Side-chain swaps in a minibinder against a bacterial DsbA-like protein

The target is a bacterial DsbA-like thioredoxin domain-containing protein, possibly one domain of a longer chain. Its binding site consists of an exposed β-strand edge and the neighbouring helices and loops.

Target sequence: MRNSQHAEHAAEAAEAAAVQEKFWEMHDYLFEHQRALDDAHLVQYAVALHLDKEKFEREMTEHVYANRVREDFLSGVRSGVNGTPTFFINGVRHDDSYELETLLAAIEAAMPS

Starting sequence of the 68-residue minibinder: MTIREKVKKYIIKLQKLNAIIFIDLSYEGARIKVYPIDENGIPRFGMEIFINRKTGEVTIRKAKDFNF

This is the structural model for those sequences.
């Protein structure tokens, strides 16, 4: 099974569930069934979570959330994470302040001209 | 938007995420690998963001599993 094709489609399913307030429940299904991520299985998970099946199927077919999938991981909201990140810049762990200005300065200094 | 501005946009989002984040900056662009940490401290689904310096195009895909 080639996971990369299904991983993006599964992420769309999680977003479709999120708009029906079942993001984490869908995420858990997707994590536990990583070898069953074709459209038929994704619809089964939606039904098990009591989502609006017709809305879910339409949104998946039309790829309504494809752009959000690209951006939403970066929002921090979907992960529910409250911790401090660990950054490696060009292979070097950033051990200085994680305040935005300090972090951006380190990244800028590492960027090729 | 310049590559610097696009990188900044992602950094603003990433600095709030409990994750291990690798940023590789080269003449090709910026490659950002993100591994969120679950409630048990285990890195989970990785994603890779590539910002092409020449075209400005952003590509997002699954990253390889995290290894220490």
């Amino acid at each position: 099974m080639r996971n990369s094709q299904h991983a993006e489609h599964a992420a769309e399913a999680a977003e479709a569930a999120a708009v029906q307030e079942k993001f984490w429940e869908m995420h858990d299904y997707l994590f536990e069934h990583q070898r069953a991520l074709d459209d038929a299985h994704l619809v089964q998970y939606a039904v098990a979570l009591h989502l609006d099946k017709e809305k879910f199927e339409r949104e998946m077919t039309e790829h309504v959330y494809a752009n959000r999938v690209r951006e939403d991981f970066l929002s921090g909201v979907r992960s529910g994470v409250n911790g401090t990140p660990t950054f490696f810049i060009n292979g070097v762990r950033h051990d200085d302040s994680y305040e935005l200005e300090t972090l951006l300065a380190a990244i800028e200094a590492a960027m090729p001209s | 938007m310049t590559i610097r501005e696009k990188v900044k946009k992602y950094i603003i989002k990433l600095q709030k995420l409990n994750a291990i984040i690798f940023i590789d900056l080269s003449y090709e662009g910026a490659r950002i690998k993100v591994y969120p940490i679950d409630e048990n401290g285990i890195p989970r689904f990785g994603m890779e963001i590539f910002i092409n310096r020449k075209t400005g195009e952003v590509t997002i895909r699954k990253a390889k599993d995290f290894n220490f």

All structures and binding changes here are computed, not measured.

In the starting model, binder Ala19, Ile21, Ile23 and Leu25 form backbone hydrogen bonds along target Thr86, Phe88 and Asn90. The binder's first helix lies against target Leu100, Leu103, Leu104, Ile107, Glu108 and Met111. Each round makes one swap in the running best, initially the starting design, and compares the result with it.

1. Is Arg44→Gln predicted to give a better, worse or equivalent binder? An equivalent one. Binder Arg44 sits in a loop and only grazes target Phe31, while glutamine makes no lasting contact. The binder settles a little differently, but the long, charged side chain appears to contribute little. The starting design remains the running best.

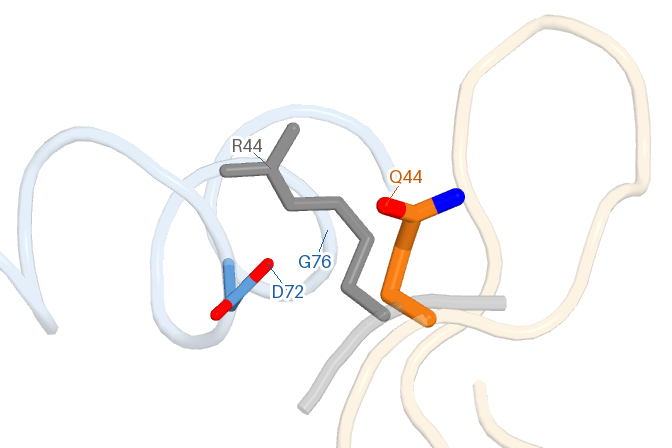
Arg44→Gln with target Asp72 and Gly76; in the close-ups, the old side chain is gray, the new one orange and target residues blue. Only one of the repeated predictions is pictured each time, with dashes for its possible hydrogen bonds; a bond that most other predictions lack is treated as absent in the text.

2. Is Arg4→His positive, negative or null for predicted affinity? Null, most likely. In the binder's first helix, Arg4 lies against target Glu108 and Met111 and forms a salt bridge with the glutamate. The shorter, mostly uncharged histidine keeps only Met111, and as the binder shifts, its Phe45 meets target Ala11. The salt bridge may be worth little, as is common near solvent, or the new contact may offset its loss. Arg4 stays.

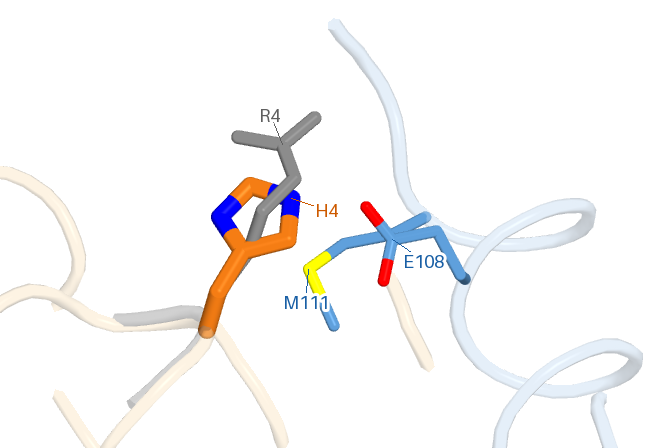
Arg4→His with target Glu108 and Met111.

3. Does Ile11→Val make the binder less effective? No, it is predicted to bind equally well. Ile11, on the binder's first helix, nestles among target Leu103, Leu104 and Ile107. Valine keeps these partners and, with the binder repositioned, also reaches target Phe87. This hydrophobic patch seems to accept either branched side chain. The running best keeps isoleucine.

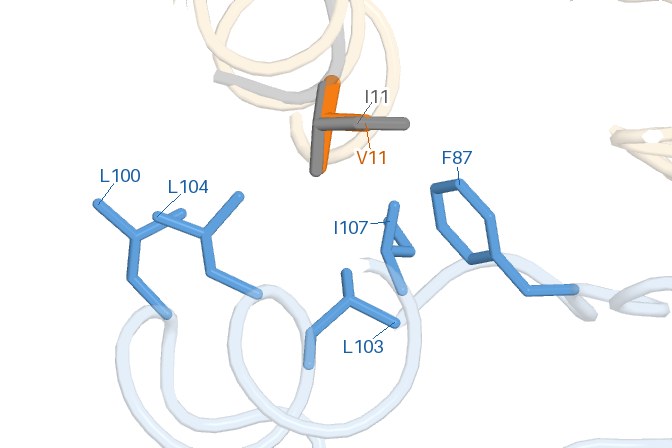
Ile11→Val with target Phe87, Leu100, Leu103, Leu104 and Ile107.

4. Would Ile20→Phe make a stronger or a weaker candidate? Neither; predicted binding is about the same. Ile20, in the binder's first strand, rests against target Phe88, whereas phenylalanine meets target Thr86 in a shifted complex. The larger ring apparently trades one contact for another of similar value, and it is not carried forward.

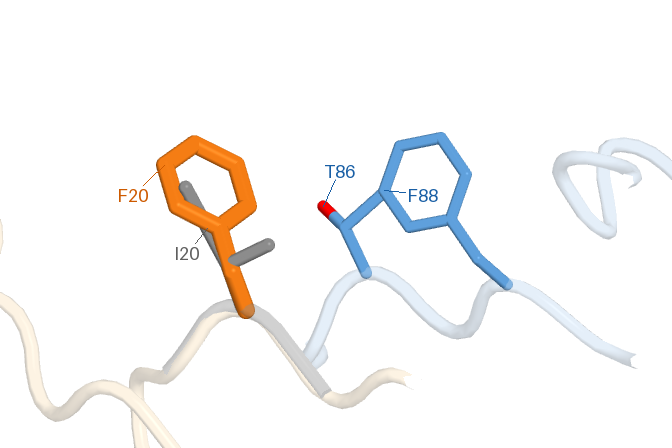
Ile20→Phe with target Thr86 and Phe88.

5. Weaker or stronger: the binder with Ile3→Phe? Stronger, by prediction. Near the start of the binder's first helix, Ile3 has no consistent partner, but phenylalanine reaches target Met111. The binder moves, and its Ile11 gains target Leu100, while its Arg4 stops packing against target Glu108 and Met111 and its Val7 also leaves Met111. Aromatic rings pair well with methionine's flexible, sulfur-containing side chain, which plausibly helps outweigh those losses. This variant becomes the running best.

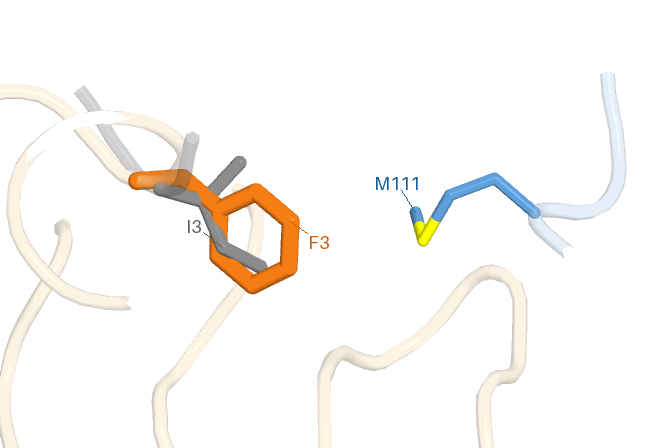
Ile3→Phe with target Met111.

6. Might Phe68→His weaken binding? No, the prediction is about the same. This is the binder's C-terminal residue, and neither ring holds a contact with the target. Although the binder's placement changes, a more polar side chain here appears to matter little. Phe68 is retained.

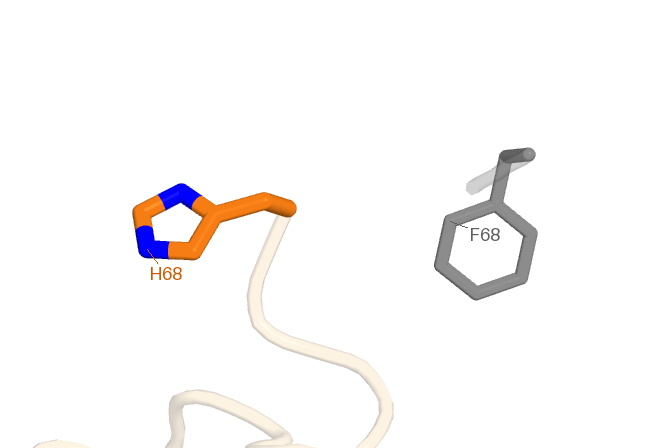
Phe68→His, with no target residue near enough to be drawn.

7. Does Tyr27→Val give a better, worse or equivalent binder? An equivalent one, as modelled. Tyrosine in this binder loop touches target Pro112, and so does valine. A small nonpolar group seems sufficient against the proline, with little added by the aromatic ring or its hydroxyl. The running best is unchanged.

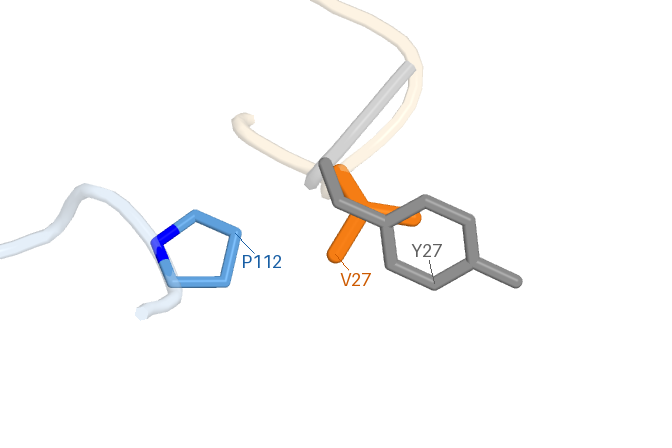
Tyr27→Val with target Pro112.

8. How does Gln15→Leu rate for predicted affinity: positive, negative or null? Positive, most likely. Gln15, on the binder's first helix, hydrogen-bonds to the backbone of target Tyr98 and touches target Leu100. Leucine gives up that bond and lies against both Leu100 and Leu103. In the adjusted complex, binder Arg4 regains its packing against target Glu108, binder Ile11 exchanges target Leu100 for Phe87, and binder Leu14 loses Phe87. The likely explanation is that this leucine-rich surface rewards nonpolar packing more than a hydrogen bond. Leu15 joins Phe3 in the running best.

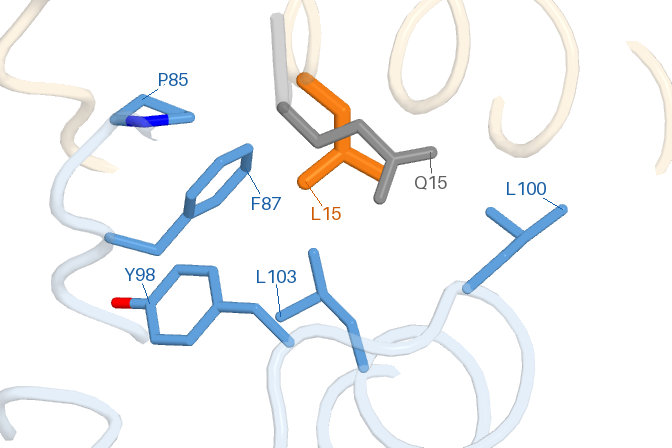
Gln15→Leu with target Pro85, Phe87, Tyr98, Leu100 and Leu103.

9. Does Arg44→Tyr render the binder less effective? No, it is expected to be equally effective. Neither side chain at this binder loop position engages the target steadily. The complex rearranges, bringing binder Asn18 to target Thr84 and binder Pro43 to target Phe73, without a clear benefit. Together with round 1, this suggests that position 44 is tolerant. Arginine stays.

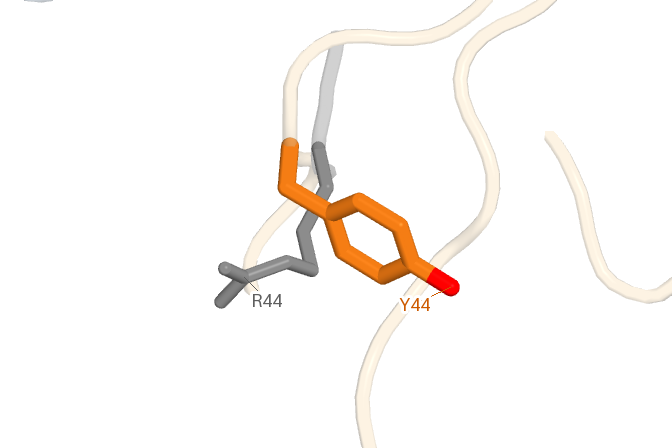
Arg44→Tyr, with no target residue close enough to show.

10. Would the Leu25→Lys variant be a stronger or a weaker candidate? Weaker, the prediction suggests. Leu25, in the binder's first strand, fits against target Ile107, Ala110 and Met111. Lysine keeps the backbone bond to target Asn90, still touches Ile107 and Met111, and adds a hydrogen bond to the Ile107 backbone, but it loses Ala110. As the binder shifts, its Phe3 leaves Met111 and its Arg53 loses a hydrogen bond to the backbone of target Pro112. The new bond probably cannot repay these losses and the cost of putting a charge in nonpolar surroundings. The swap is dropped.

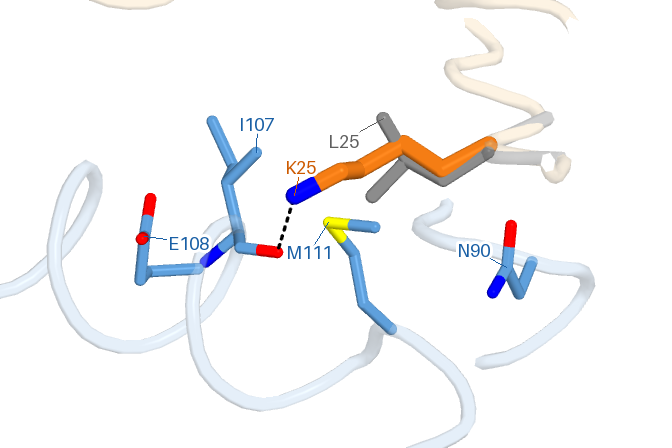
Leu25→Lys with target Asn90, Ile107, Glu108 and Met111.

11. Weaker or stronger: the binder with Leu25→Phe? Weaker, as computed. Phenylalanine keeps all of leucine's partners and adds target Pro112, but the binder is displaced. Its Phe3 loses target Met111, its Arg4 loses packing against target Glu108, and its Arg53 loses the bond to Pro112. In exchange, binder Arg4 bonds to the Pro112 backbone, binder Val7 touches Met111, and binder Lys8 forms a salt bridge with Glu108. The ring may be too bulky to preserve the earlier fit; notably, lysine disturbs the same Phe3 and Arg53 contacts. Leu25 remains.

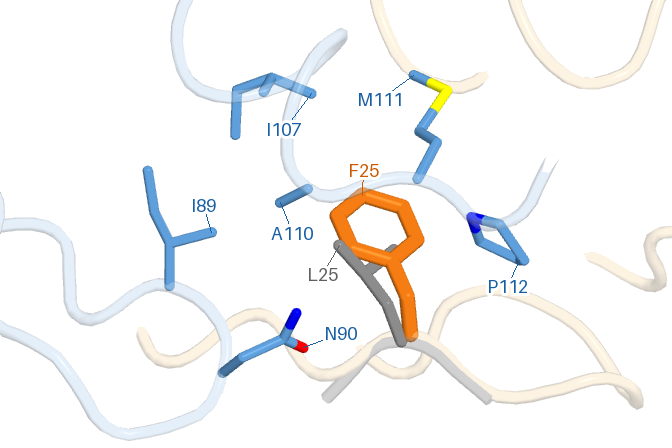
Leu25→Phe with target Ile89, Asn90, Ile107, Ala110, Met111 and Pro112.

12. Could Asp65→Tyr make this a weaker binder? Not weaker, just equivalent in the prediction. Neither residue in this binder loop has a persistent target partner. The binder sits somewhat differently, but exchanging a negative charge for an aromatic ring seems to offer the interface nothing. Asp65 is kept.

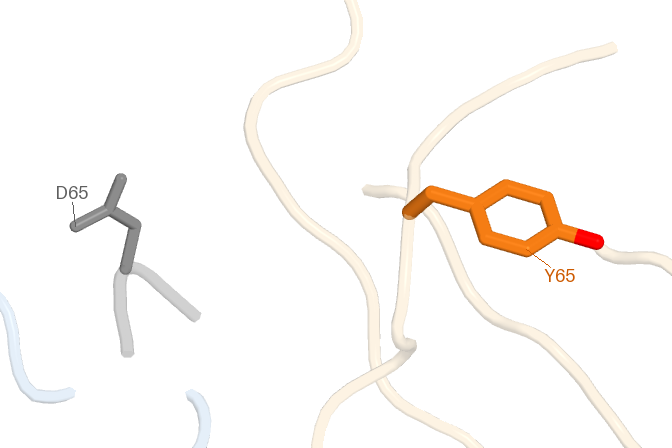
Asp65→Tyr, with no target residue within drawing range.

13. Is the Glu48→Thr variant a better, worse or equivalent binder? A better one, by prediction. Position 48 lies in the binder's third strand, and neither side chain keeps hold of the target, so the contacts do not explain the gain. The binder does shift. Threonine's preference for β-strands, or removal of a negative charge near target Asp28, could contribute, but both are conjecture. Thr48 is carried forward with Phe3 and Leu15.

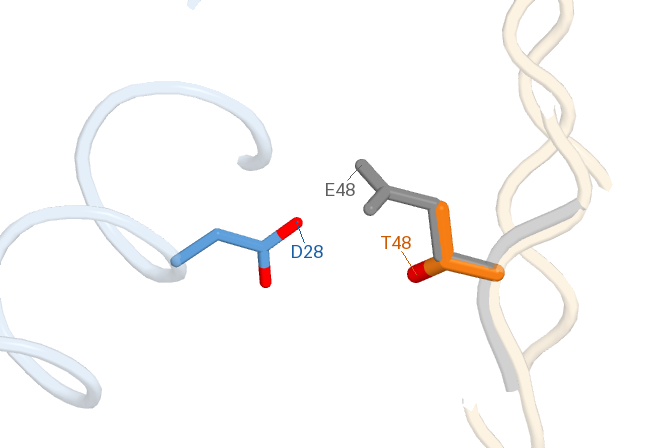
Glu48→Thr with target Asp28.

14. Is the expected effect of Ile21→Val on affinity positive, negative or null? Null, most likely. Both residues in the binder's first strand make backbone hydrogen bonds with target Thr86 and Phe88 and lean against target Phe87. Both are β-branched and suit a strand, which probably makes them interchangeable here. A salt bridge appears between binder Arg61 and target Asp28 with no evident net gain. Ile21 stays.

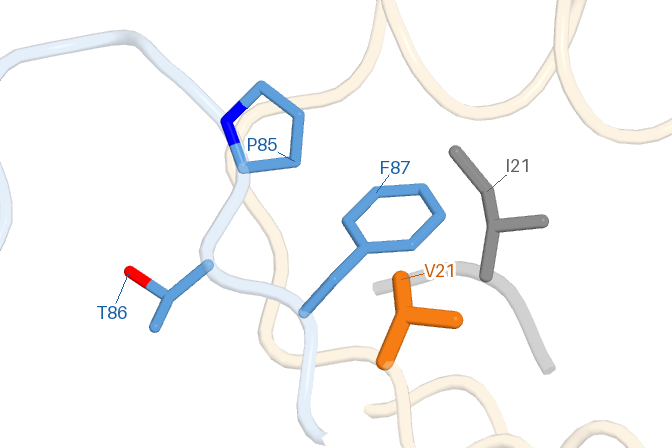
Ile21→Val with target Pro85, Thr86 and Phe87.

15. Does Asp24→Asn leave the binder less effective? No, modelled binding is about equal. Asp24, in the binder's first strand, only brushes target Asn90 and Gly91, and asparagine only brushes Asn90. With such marginal contact, the charge appears unimportant. The running best keeps aspartate.

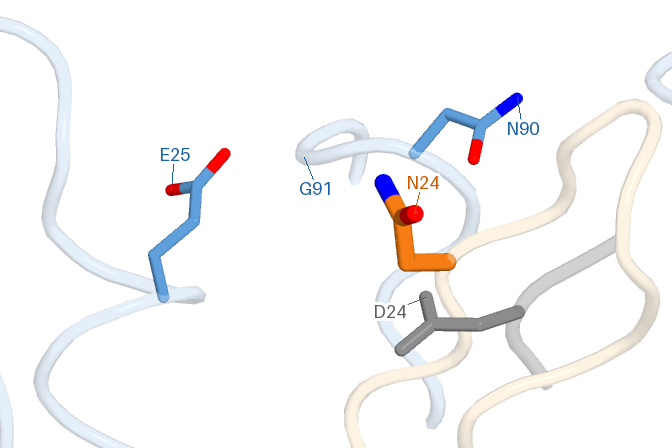
Asp24→Asn with target Glu25, Asn90 and Gly91.

16. Would Leu15→Asp produce a stronger or a weaker candidate? A far weaker one, according to the prediction. In the running best, helical Leu15 contacts target Phe87, Leu100 and Leu103. Aspartate loses Leu103 and sets a carboxylate against the other two, probably shedding water with no positive partner to compensate. Binder Phe3 and Arg53 also lose contact with target Met111. Binder Arg4 and Val7 take up that methionine, and binder Lys8 forms a salt bridge with target Glu108, but these do not rescue the design. The order at position 15, leucine above glutamine and far above aspartate, fits a preference for nonpolar side chains. Leu15 is retained.

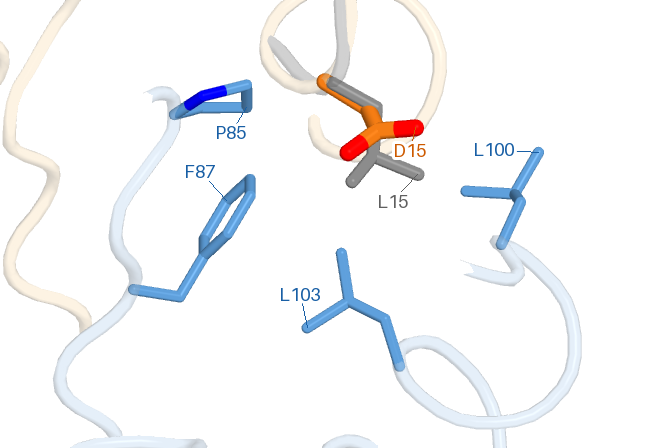
Leu15→Asp with target Pro85, Phe87, Leu100 and Leu103.

The best design overall is the one from round 13, which carries Ile3→Phe, Gln15→Leu and Glu48→Thr. It is predicted to bind far better than the starting design, and its interface is modelled with confidence.

Its sequence: MTFREKVKKYIIKLLKLNAIIFIDLSYEGARIKVYPIDENGIPRFGMTIFINRKTGEVTIRKAKDFNF

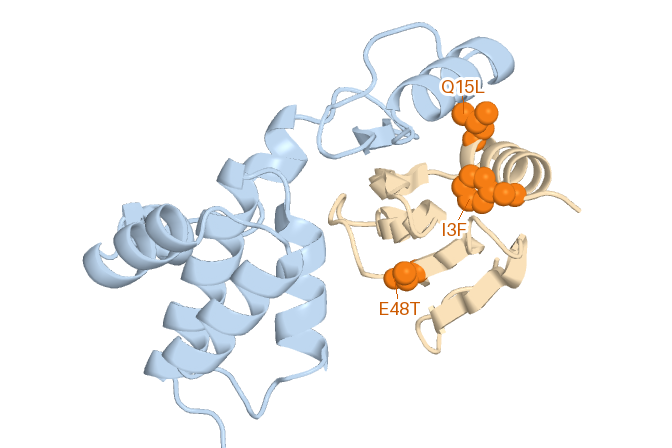
The whole final complex, with the target pale blue, the binder pale orange, and binder Phe3, Leu15 and Thr48 as orange spheres.

Against this target, the predictions favor a paired strand beside a hydrophobic helix face. Binder positions 19, 21, 23 and 25 supply backbone hydrogen bonds to target Thr86, Phe88 and Asn90. Nonpolar side chains at binder positions 20 to 23 cover target Phe87 and Phe88, with binder Phe22 also reaching target Trp24. Isoleucine or phenylalanine serves at binder position 20, and isoleucine or valine at 21.

On the binder's helix, the favored residues are an aromatic at 3 for target Met111, isoleucine or valine at 11, and leucine at 15 for target Phe87, Leu100 and Leu103. Binder Lys8 and Ile12 add contacts with target Leu104 and Leu100. Elsewhere on the binder, leucine is the best tested fit at 25, either tyrosine or valine at 27 covers target Pro112, and threonine is preferred to glutamate at 48 for reasons the contacts leave open.

Binder Arg4, Lys33 and Arg61 form salt bridges with target Glu108, Asp28 and Glu32, respectively, although the only one tested directly, at Arg4, seems dispensable. Swaps at binder positions 24, 44, 65 and 68 make little difference. The predictions argue against lysine or a bulky ring at binder position 25 and, most strongly, against a negative charge at 15, even when such swaps bring new hydrogen bonds or salt bridges with them.